A histidine on an exposed β-strand marks one side of the binding site on this Hsp20/alpha crystallin family protein from an unclassified Haladaptatus. Beside it lies a sheet surface of valines and alanines, bordered by tyrosines, asparagines and charged residues.

Target sequence: MNKSRSDTDLHVARYEYESGWVVAVDLLELAIDTEYVTVDYLEEEAVIGIDTPTLKTEIDLTLPEQEAEHRFNNGVLVIKNVT

Starting design, a 72-residue minibinder: PSPAENARLLKEFKRLMAQLKQAKTKKEFLEILRQALRIAEKIPLSEEDVDYFLFMIDYWNEYIEGPYYFNQ

A model of the two together, with the target as the first chain:
Amino acid sequence: MNKSRSDTDLHVARYEYESGWVVAVDLLELAIDTEYVTVDYLEEEAVIGIDTPTLKTEIDLTLPEQEAEHRFNNGVLVIKNVT
Amino acid sequence: PSPAENARLLKEFKRLMAQLKQAKTKKEFLEILRQALRIAEKIPLSEEDVDYFLFMIDYWNEYIEGPYYFNQ
Repeated sequence: MNKSRSDTDLHVARYEYESGWVVAVDLLELAIDTEYVTVDYLEEEAVIGIDTPTLKTEIDLTLPEQEAEHRFNNGVLVIKNVT
Repeated sequence: PSPAENARLLKEFKRLMAQLKQAKTKKEFLEILRQALRIAEKIPLSEEDVDYFLFMIDYWNEYIEGPYYFNQ
């Protein structure tokens, strides 16, 4: 409800197929280097930690299944099924 | 979105994907990528389109600045 936490406006795209799934998290507008982003997996959730000198927050994302892998390139955090 | 709006947005998304290969700078690449991300979150994409999108997200790092580009 607090708009200030979403003032950074995190956008998430979700896609599920029979062969797999993808969750793409747009962190590009935050201009955050990879060193400030962590991803922890807890059952069927990804807990995304953003810890910078000016912004400290956690984002919980429900995943389609427990096993996941991720990559963070060009400001986009891609979380997908393990192949 | 409505079926007509989805079709219009999909056309724009695919146009942006083609533009990513034509970017001359990292800044231009990221600006185009951001526009594509805004569309991608609004519409359903086929698995093929998502696979290509994931490829393009990494494109600059893998093919222009990455080891594959500089080692060739």

All structures and effects described here are computed predictions, and none has been checked by experiment.

The binder starts with helices 2 and 3 against the sheet. On helix 2, Leu37 rests on target Asp26 and Val76, Arg38 forms salt bridges with target Asp26 and Glu29, and Glu41 hydrogen-bonds to the histidine, His11. On helix 3, Leu54 covers target Val22 and Val78, and Asp58 pairs with target Arg71. Every mutation is in the binder, and each mutant is made from and compared with the baseline, the best design up to that point.

After Leu54→Glu, the binder is predicted to hold the target far more loosely than the baseline does. The mutant has no reliable bound structure. A likely cost is placing a carboxylate where leucine covers the nonpolar target Val22 and Val78, without enough compensation in this sequence.

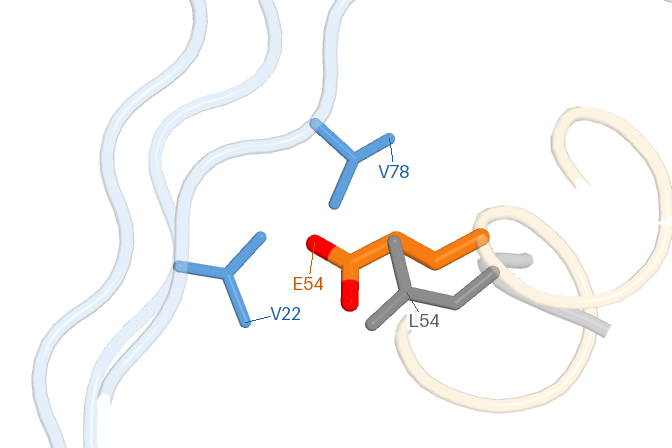
Leu54→Glu laid onto the baseline pose by target Val22 and Val78, with the old side chain gray, the new one orange and target residues blue. The close-ups each come from a single predicted structure, whose polar contacts are dashed; the text follows the consensus of the predictions, so the two can differ.

With Leu54→Ile/Ile57→His/Asn61→Ser in place, predicted binding falls. The original residues touch target Val22, Val78 and Val76 and hydrogen-bond to Asn73 and Asn74, whereas the mutant cannot be placed with confidence. Polar histidine may suit Val76 less well than isoleucine does, but the effects cannot be separated.

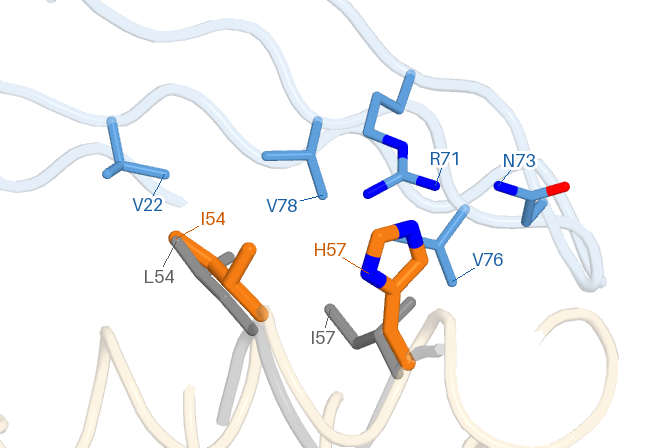
Ile57→His and Leu54→Ile near target Val22, Val76 and Val78.

The computed effect of Glu47→Ala/Leu54→Phe/Asn61→Ser on binding is unfavorable. Alanine cannot make the side-chain hydrogen bond that Glu47 offers target Ser19, and phenylalanine brings more bulk to target Val22 and Val78. With the mutant's position uncertain, the cause remains open.

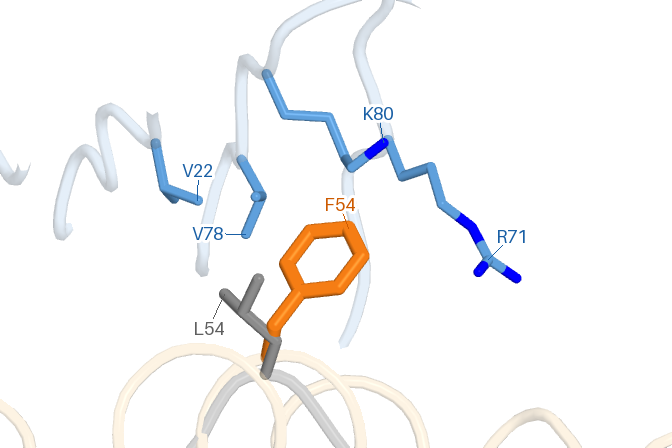
Leu54→Phe with target Val22, Arg71, Val78 and Lys80.

After Leu30→Asn/Glu41→Val/Asn61→Asp, the binder is expected to hold on about as tightly as the baseline. Position 30 keeps target Asn74 but loses Leu28, Val41 keeps target Ala13 but loses His11, and Asp61 only grazes target Asn73 and Asn74. The contacts do not explain why these losses cost so little. The starting design remains the baseline.

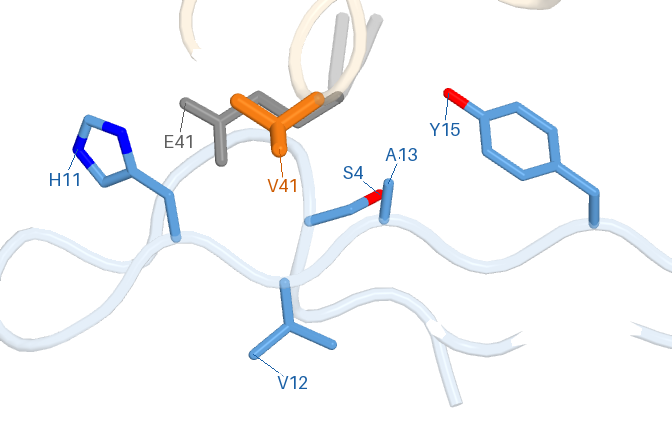
Glu41→Val with target His11, Ala13 and Tyr15.

With Leu37→Phe in place, predicted binding rises sharply. Leucine reaches only target Asp26 and Val76, while the ring keeps both and adds His11, Val12, Ala13, Ala24 and Val25. The small alanine side chains probably leave a hollow that a broad, flat ring fills better. This mutant becomes the baseline.

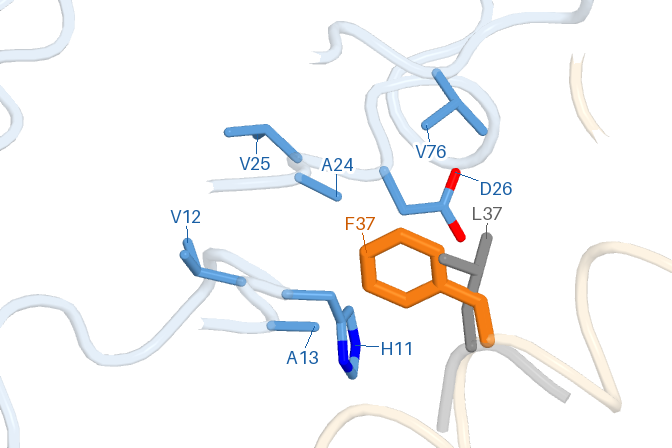
Leu37→Phe with target His11, Ala13, Ala24, Asp26 and Val76.

The modelled effect of Asn61→Asp on binding is neutral. Aspartate, similar in shape, preserves the hydrogen bonds to target Asn73 and Asn74. Some contacts of binder Leu45 and Asp58 lapse at no evident cost, and the baseline keeps Asn61.

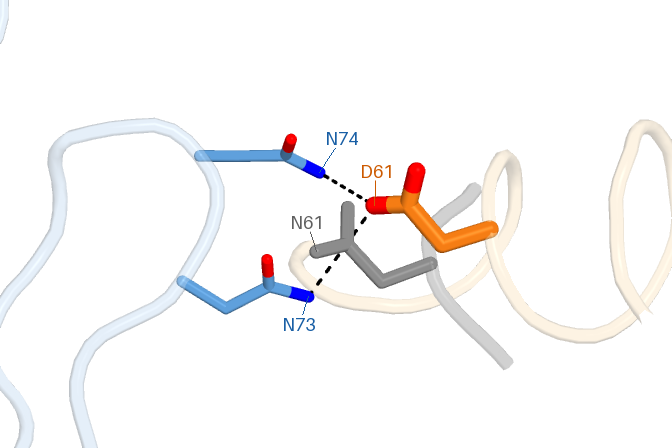
Asn61→Asp beside target Asn73 and Asn74.

After Glu41→Asp, the predicted hold on the target is far looser than the baseline's. The shorter acid still hydrogen-bonds to target His11 and touches Ala13, but binder Arg38 loses its salt bridge to target Asp26. That indirect loss may outweigh new contacts from binder Leu33 to target Leu28 and from binder Arg34 to target Glu29.

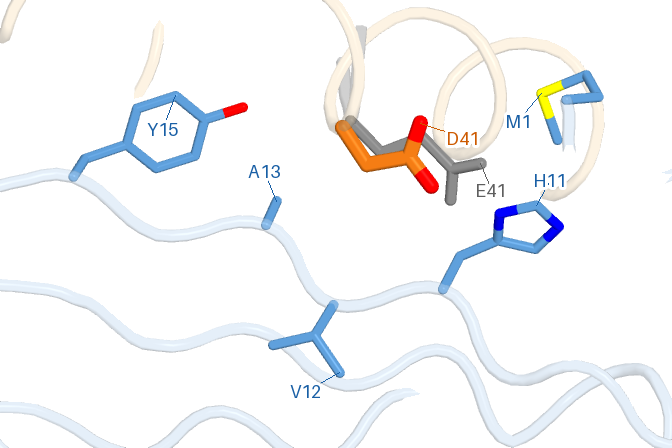
Glu41→Asp with target His11, Ala13 and Tyr15.

With Glu47→Ile in place, computed binding stays level. Isoleucine still lies against target Tyr17 but gives up the hydrogen bond to Ser19, which suggests that this peripheral bond adds little. The mutation is not kept.

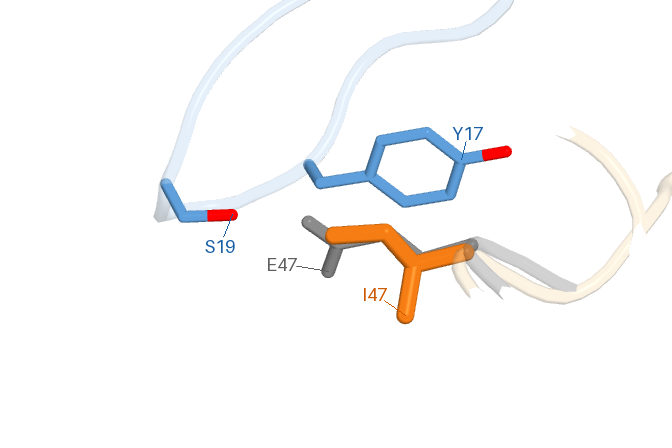
Glu47→Ile beside target Tyr17 and Ser19.

The predicted effect of Leu30→Ser/Arg34→His/Phe37→Gln on binding is strongly unfavorable. The binder shifts, none of the new residues keeps a lasting contact, and binder Arg38 loses its bridge to target Asp26. Trading the ring for a polar amide is a plausible cause, although the contacts of Leu30 with target Leu28 and Asn74 also disappear.

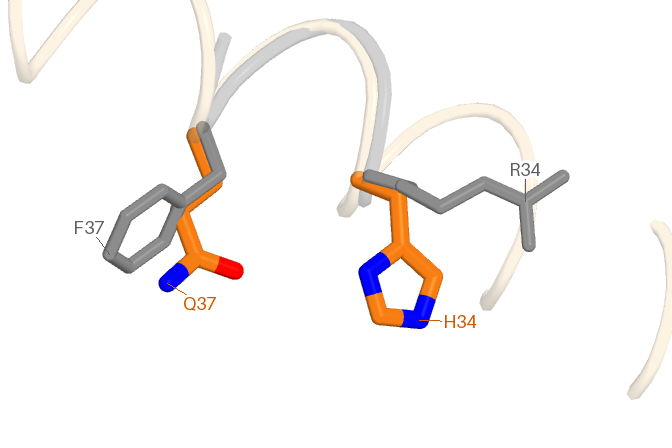
Phe37→Gln and Arg34→His, with the old binder laid onto the new pose.

After Leu33→Ala/Phe37→Leu/Ala40→Val, the modelled grip is much weaker than the baseline's. Leu37 touches target Asp26, Leu28 and Val76 but no longer reaches the His11 strand, and position 33 loses its faint contacts. The bridge from binder Arg38 to target Asp26 also breaks. Gains such as Val40 leaning on target Tyr15 do not compensate, which fits the value of the ring at 37.

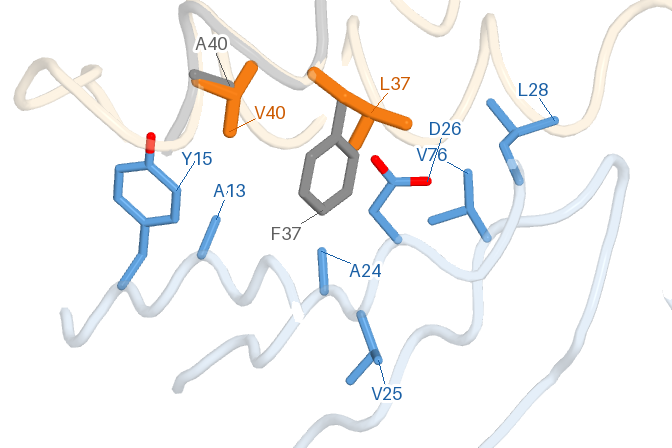
Phe37→Leu and Ala40→Val with target Ala13, Tyr15, Asp26, Leu28 and Val76.

With Trp60→Tyr in place, predicted binding is essentially unchanged. Either aromatic side chain merely brushes target Asn74, so there seems little to gain or lose. Trp60 stays.

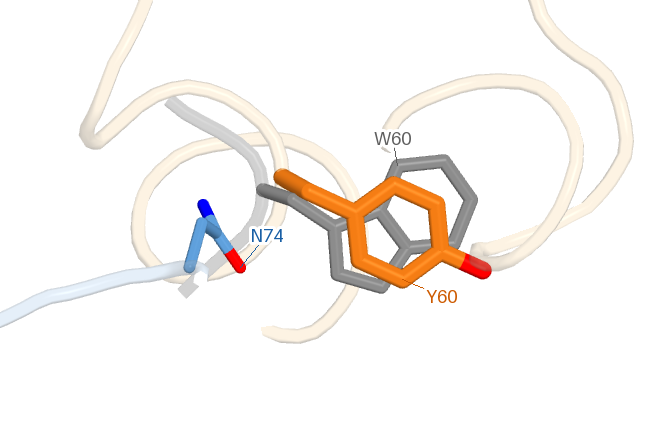
Trp60→Tyr near target Asn74.

Glu41→Arg has a strongly unfavorable effect on computed binding. Arginine retains the hydrogen bond to target His11 and the contact with Ala13, yet binder Arg38 loses its packing against His11 and its bridge to target Asp26. A positive charge one helical turn away may displace Arg38. Aspartate breaks the same bridge, however, so side-chain fit probably matters as well as charge.

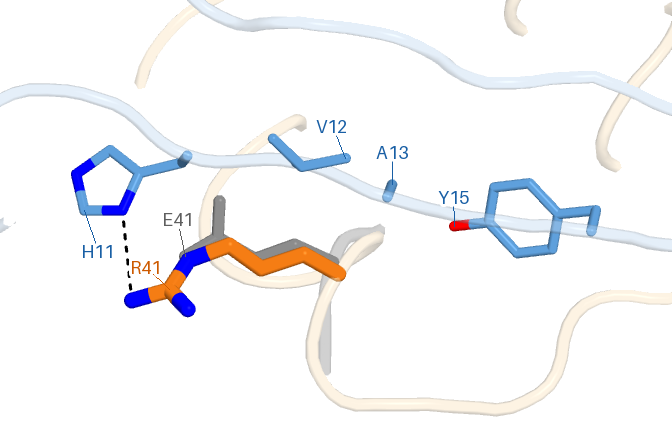
Glu41→Arg with target His11, Val12, Ala13 and Tyr15.

After Tyr68→Asn, the binder is predicted to hold the target about as tightly as before. This loop position makes no persistent contact with either side chain. Binder Asp58 loses some packing against target Arg71 without apparent harm, and the baseline is unchanged.

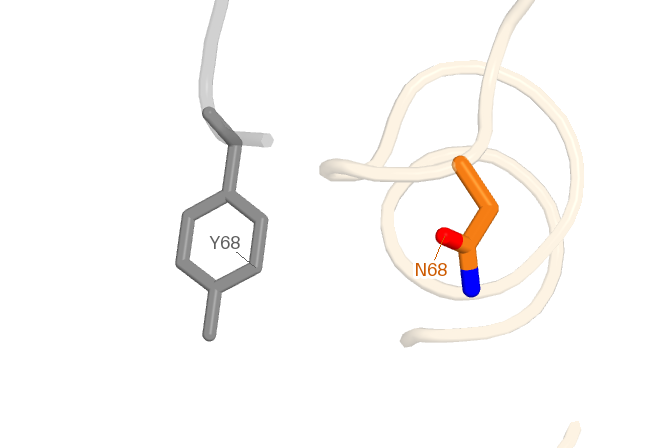
Tyr68→Asn, with the old binder laid onto the new pose.

With Phe29→Leu/Ile57→Leu/Asp58→Glu in place, modelled binding falls. The leucines reproduce the old contacts at target Asn74 and Val76. Glu58 keeps the salt bridge to target Arg71 but loses the packing there and all contact with Asn73, which also loses its hydrogen bond to binder Asn61. The longer acid may fit this corner poorly, though it is not tested alone.

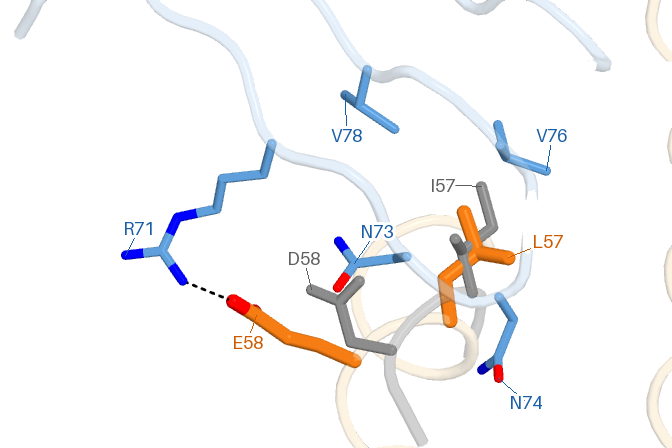
Ile57→Leu and Asp58→Glu with target Arg71, Asn73, Asn74 and Val76.

The expected effect of Asn61→Ser on binding is negligible. The shorter serine drops the hydrogen bonds to target Asn73 and Asn74 and only skims the latter. Water may satisfy these polar groups about equally well. Asn61 is retained.

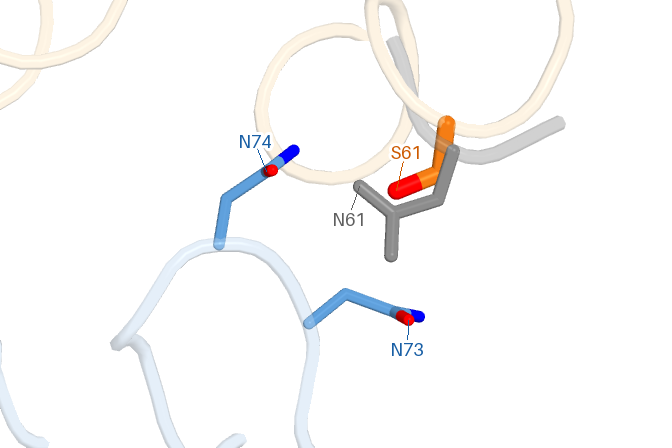
Asn61→Ser beside target Asn73 and Asn74.

After Phe37→Pro/Arg38→Lys/Glu47→Gln, the binder is computed to hold on far more loosely than the baseline. No dependable bound arrangement emerges. Proline removes the ring from the sheet and may distort helix 2, while lysine may not reproduce the bridges from Arg38 to target Asp26 and Glu29.

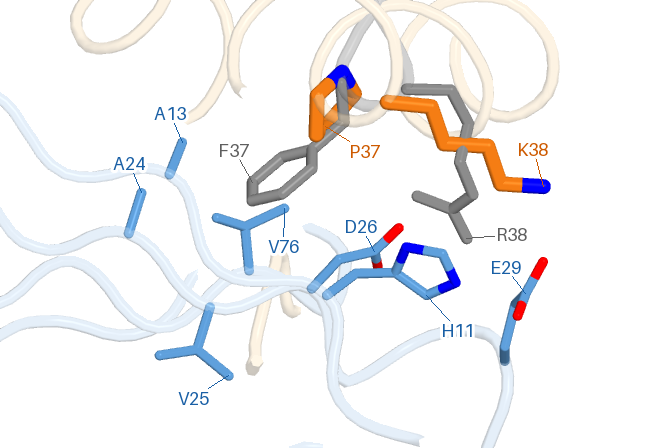
Phe37→Pro and Arg38→Lys laid onto the baseline pose, with target His11, Ala24, Asp26 and Glu29.

With Phe37→Trp/Glu41→Lys/Asp58→Thr in place, predicted binding drops steeply. The placement is too uncertain to show new contacts. Tryptophan could overfill the space by target Ala13 and Ala24, lysine could disturb binder Arg38, and threonine cannot form a salt bridge with target Arg71. Any of these might contribute.

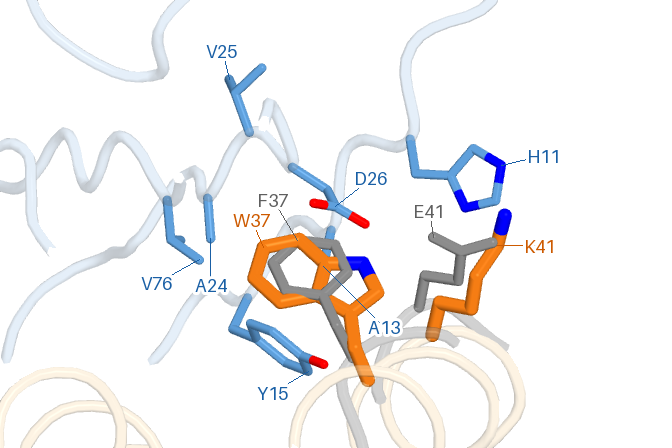
Phe37→Trp and Glu41→Lys with target His11, Ala13, Ala24 and Asp26.

The computed effect of Ile39→Val on binding is favorable. Neither side chain consistently touches the target, but neighboring Arg38 gains a hydrogen bond to target His11. The smaller residue may let helix 2 settle differently, although the contacts do not show how. Val39 joins Phe37 in the baseline.

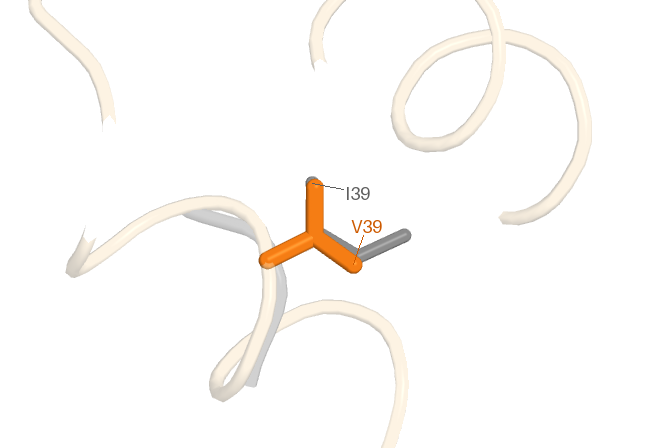
Ile39→Val, with no target residue near enough to be drawn.

After Leu45→Met/Leu54→Glu/Asp58→Leu, the binder is predicted to hold the target more tightly than the baseline does. Met45 stays against target Tyr15 but loses the backbone hydrogen bond to Tyr17. Glu54 leaves target Val22, keeps Val78 and forms a salt bridge with Lys80. Leu58 gives up the salt bridge to target Arg71, lying instead against that residue and Val78, with a backbone hydrogen bond to Asn73. Binder Tyr59 also gains a hydrogen bond to target Arg71.

All three mutations are kept, even though Leu54→Glu alone does very poorly in the starting design. Leu58 may make the difference by removing a negative charge one turn from Glu54 and covering target Val78. Phe37 and Val39 are now present too, so no single mutation can take the credit.

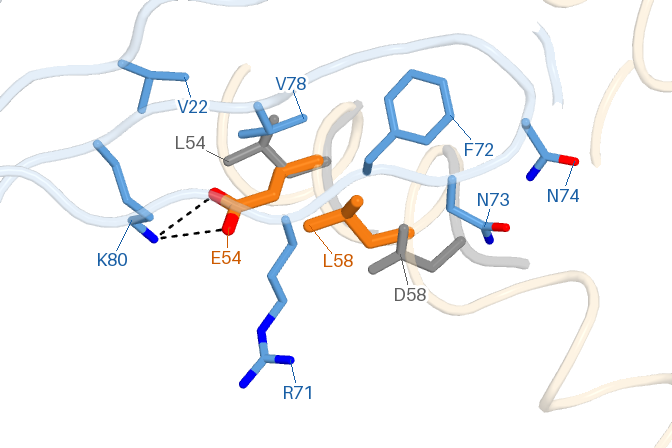
Asp58→Leu and Leu54→Glu with target Val22, Arg71, Asn73, Val78 and Lys80.

This last mutant is the best design overall, carrying Leu37→Phe/Ile39→Val/Leu45→Met/Leu54→Glu/Asp58→Leu. Its interface is modelled with confidence, and its predicted binding is far better than that of the starting design.

Final sequence: PSPAENARLLKEFKRLMAQLKQAKTKKEFLEILRQAFRVAEKIPMSEEDVDYFEFMILYWNEYIEGPYYFNQ

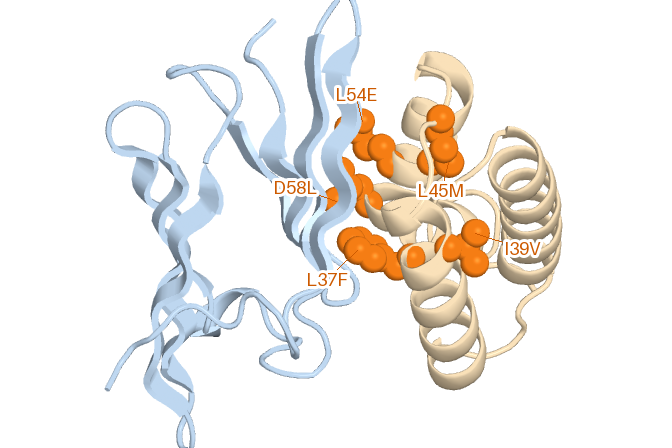
The final complex, with the target pale blue, the binder pale orange and side chains that differ from the start as orange spheres.

Above all, the predictions favor phenylalanine at binder position 37, spanning the target sheet from His11 and Ala13 across Ala24 to Val76. Leucine does much worse there, as do combinations containing glutamine, proline or tryptophan. They also favor Arg38 paired with target Asp26, since every mutant seen to lose that bridge fares far worse. Glutamate suits position 41, where aspartate and arginine are best avoided, although valine is tolerated in one early combination. Valine is preferred to isoleucine at 39 despite lying off the interface.

On helix 3, the predictions favor nonpolar cover for target Val78 together with an acid facing a basic target residue. Leu54 with Asp58 provides this, and Glu54 with Leu58, alongside Met45, does better. Acids at both positions fare badly in the one mutant that has them. Binder positions 47, 60, 61 and 68 accept the substitutions tried singly with little change in predicted binding, so side-chain choice appears to matter most around positions 37 to 41 and at the 54 and 58 pair.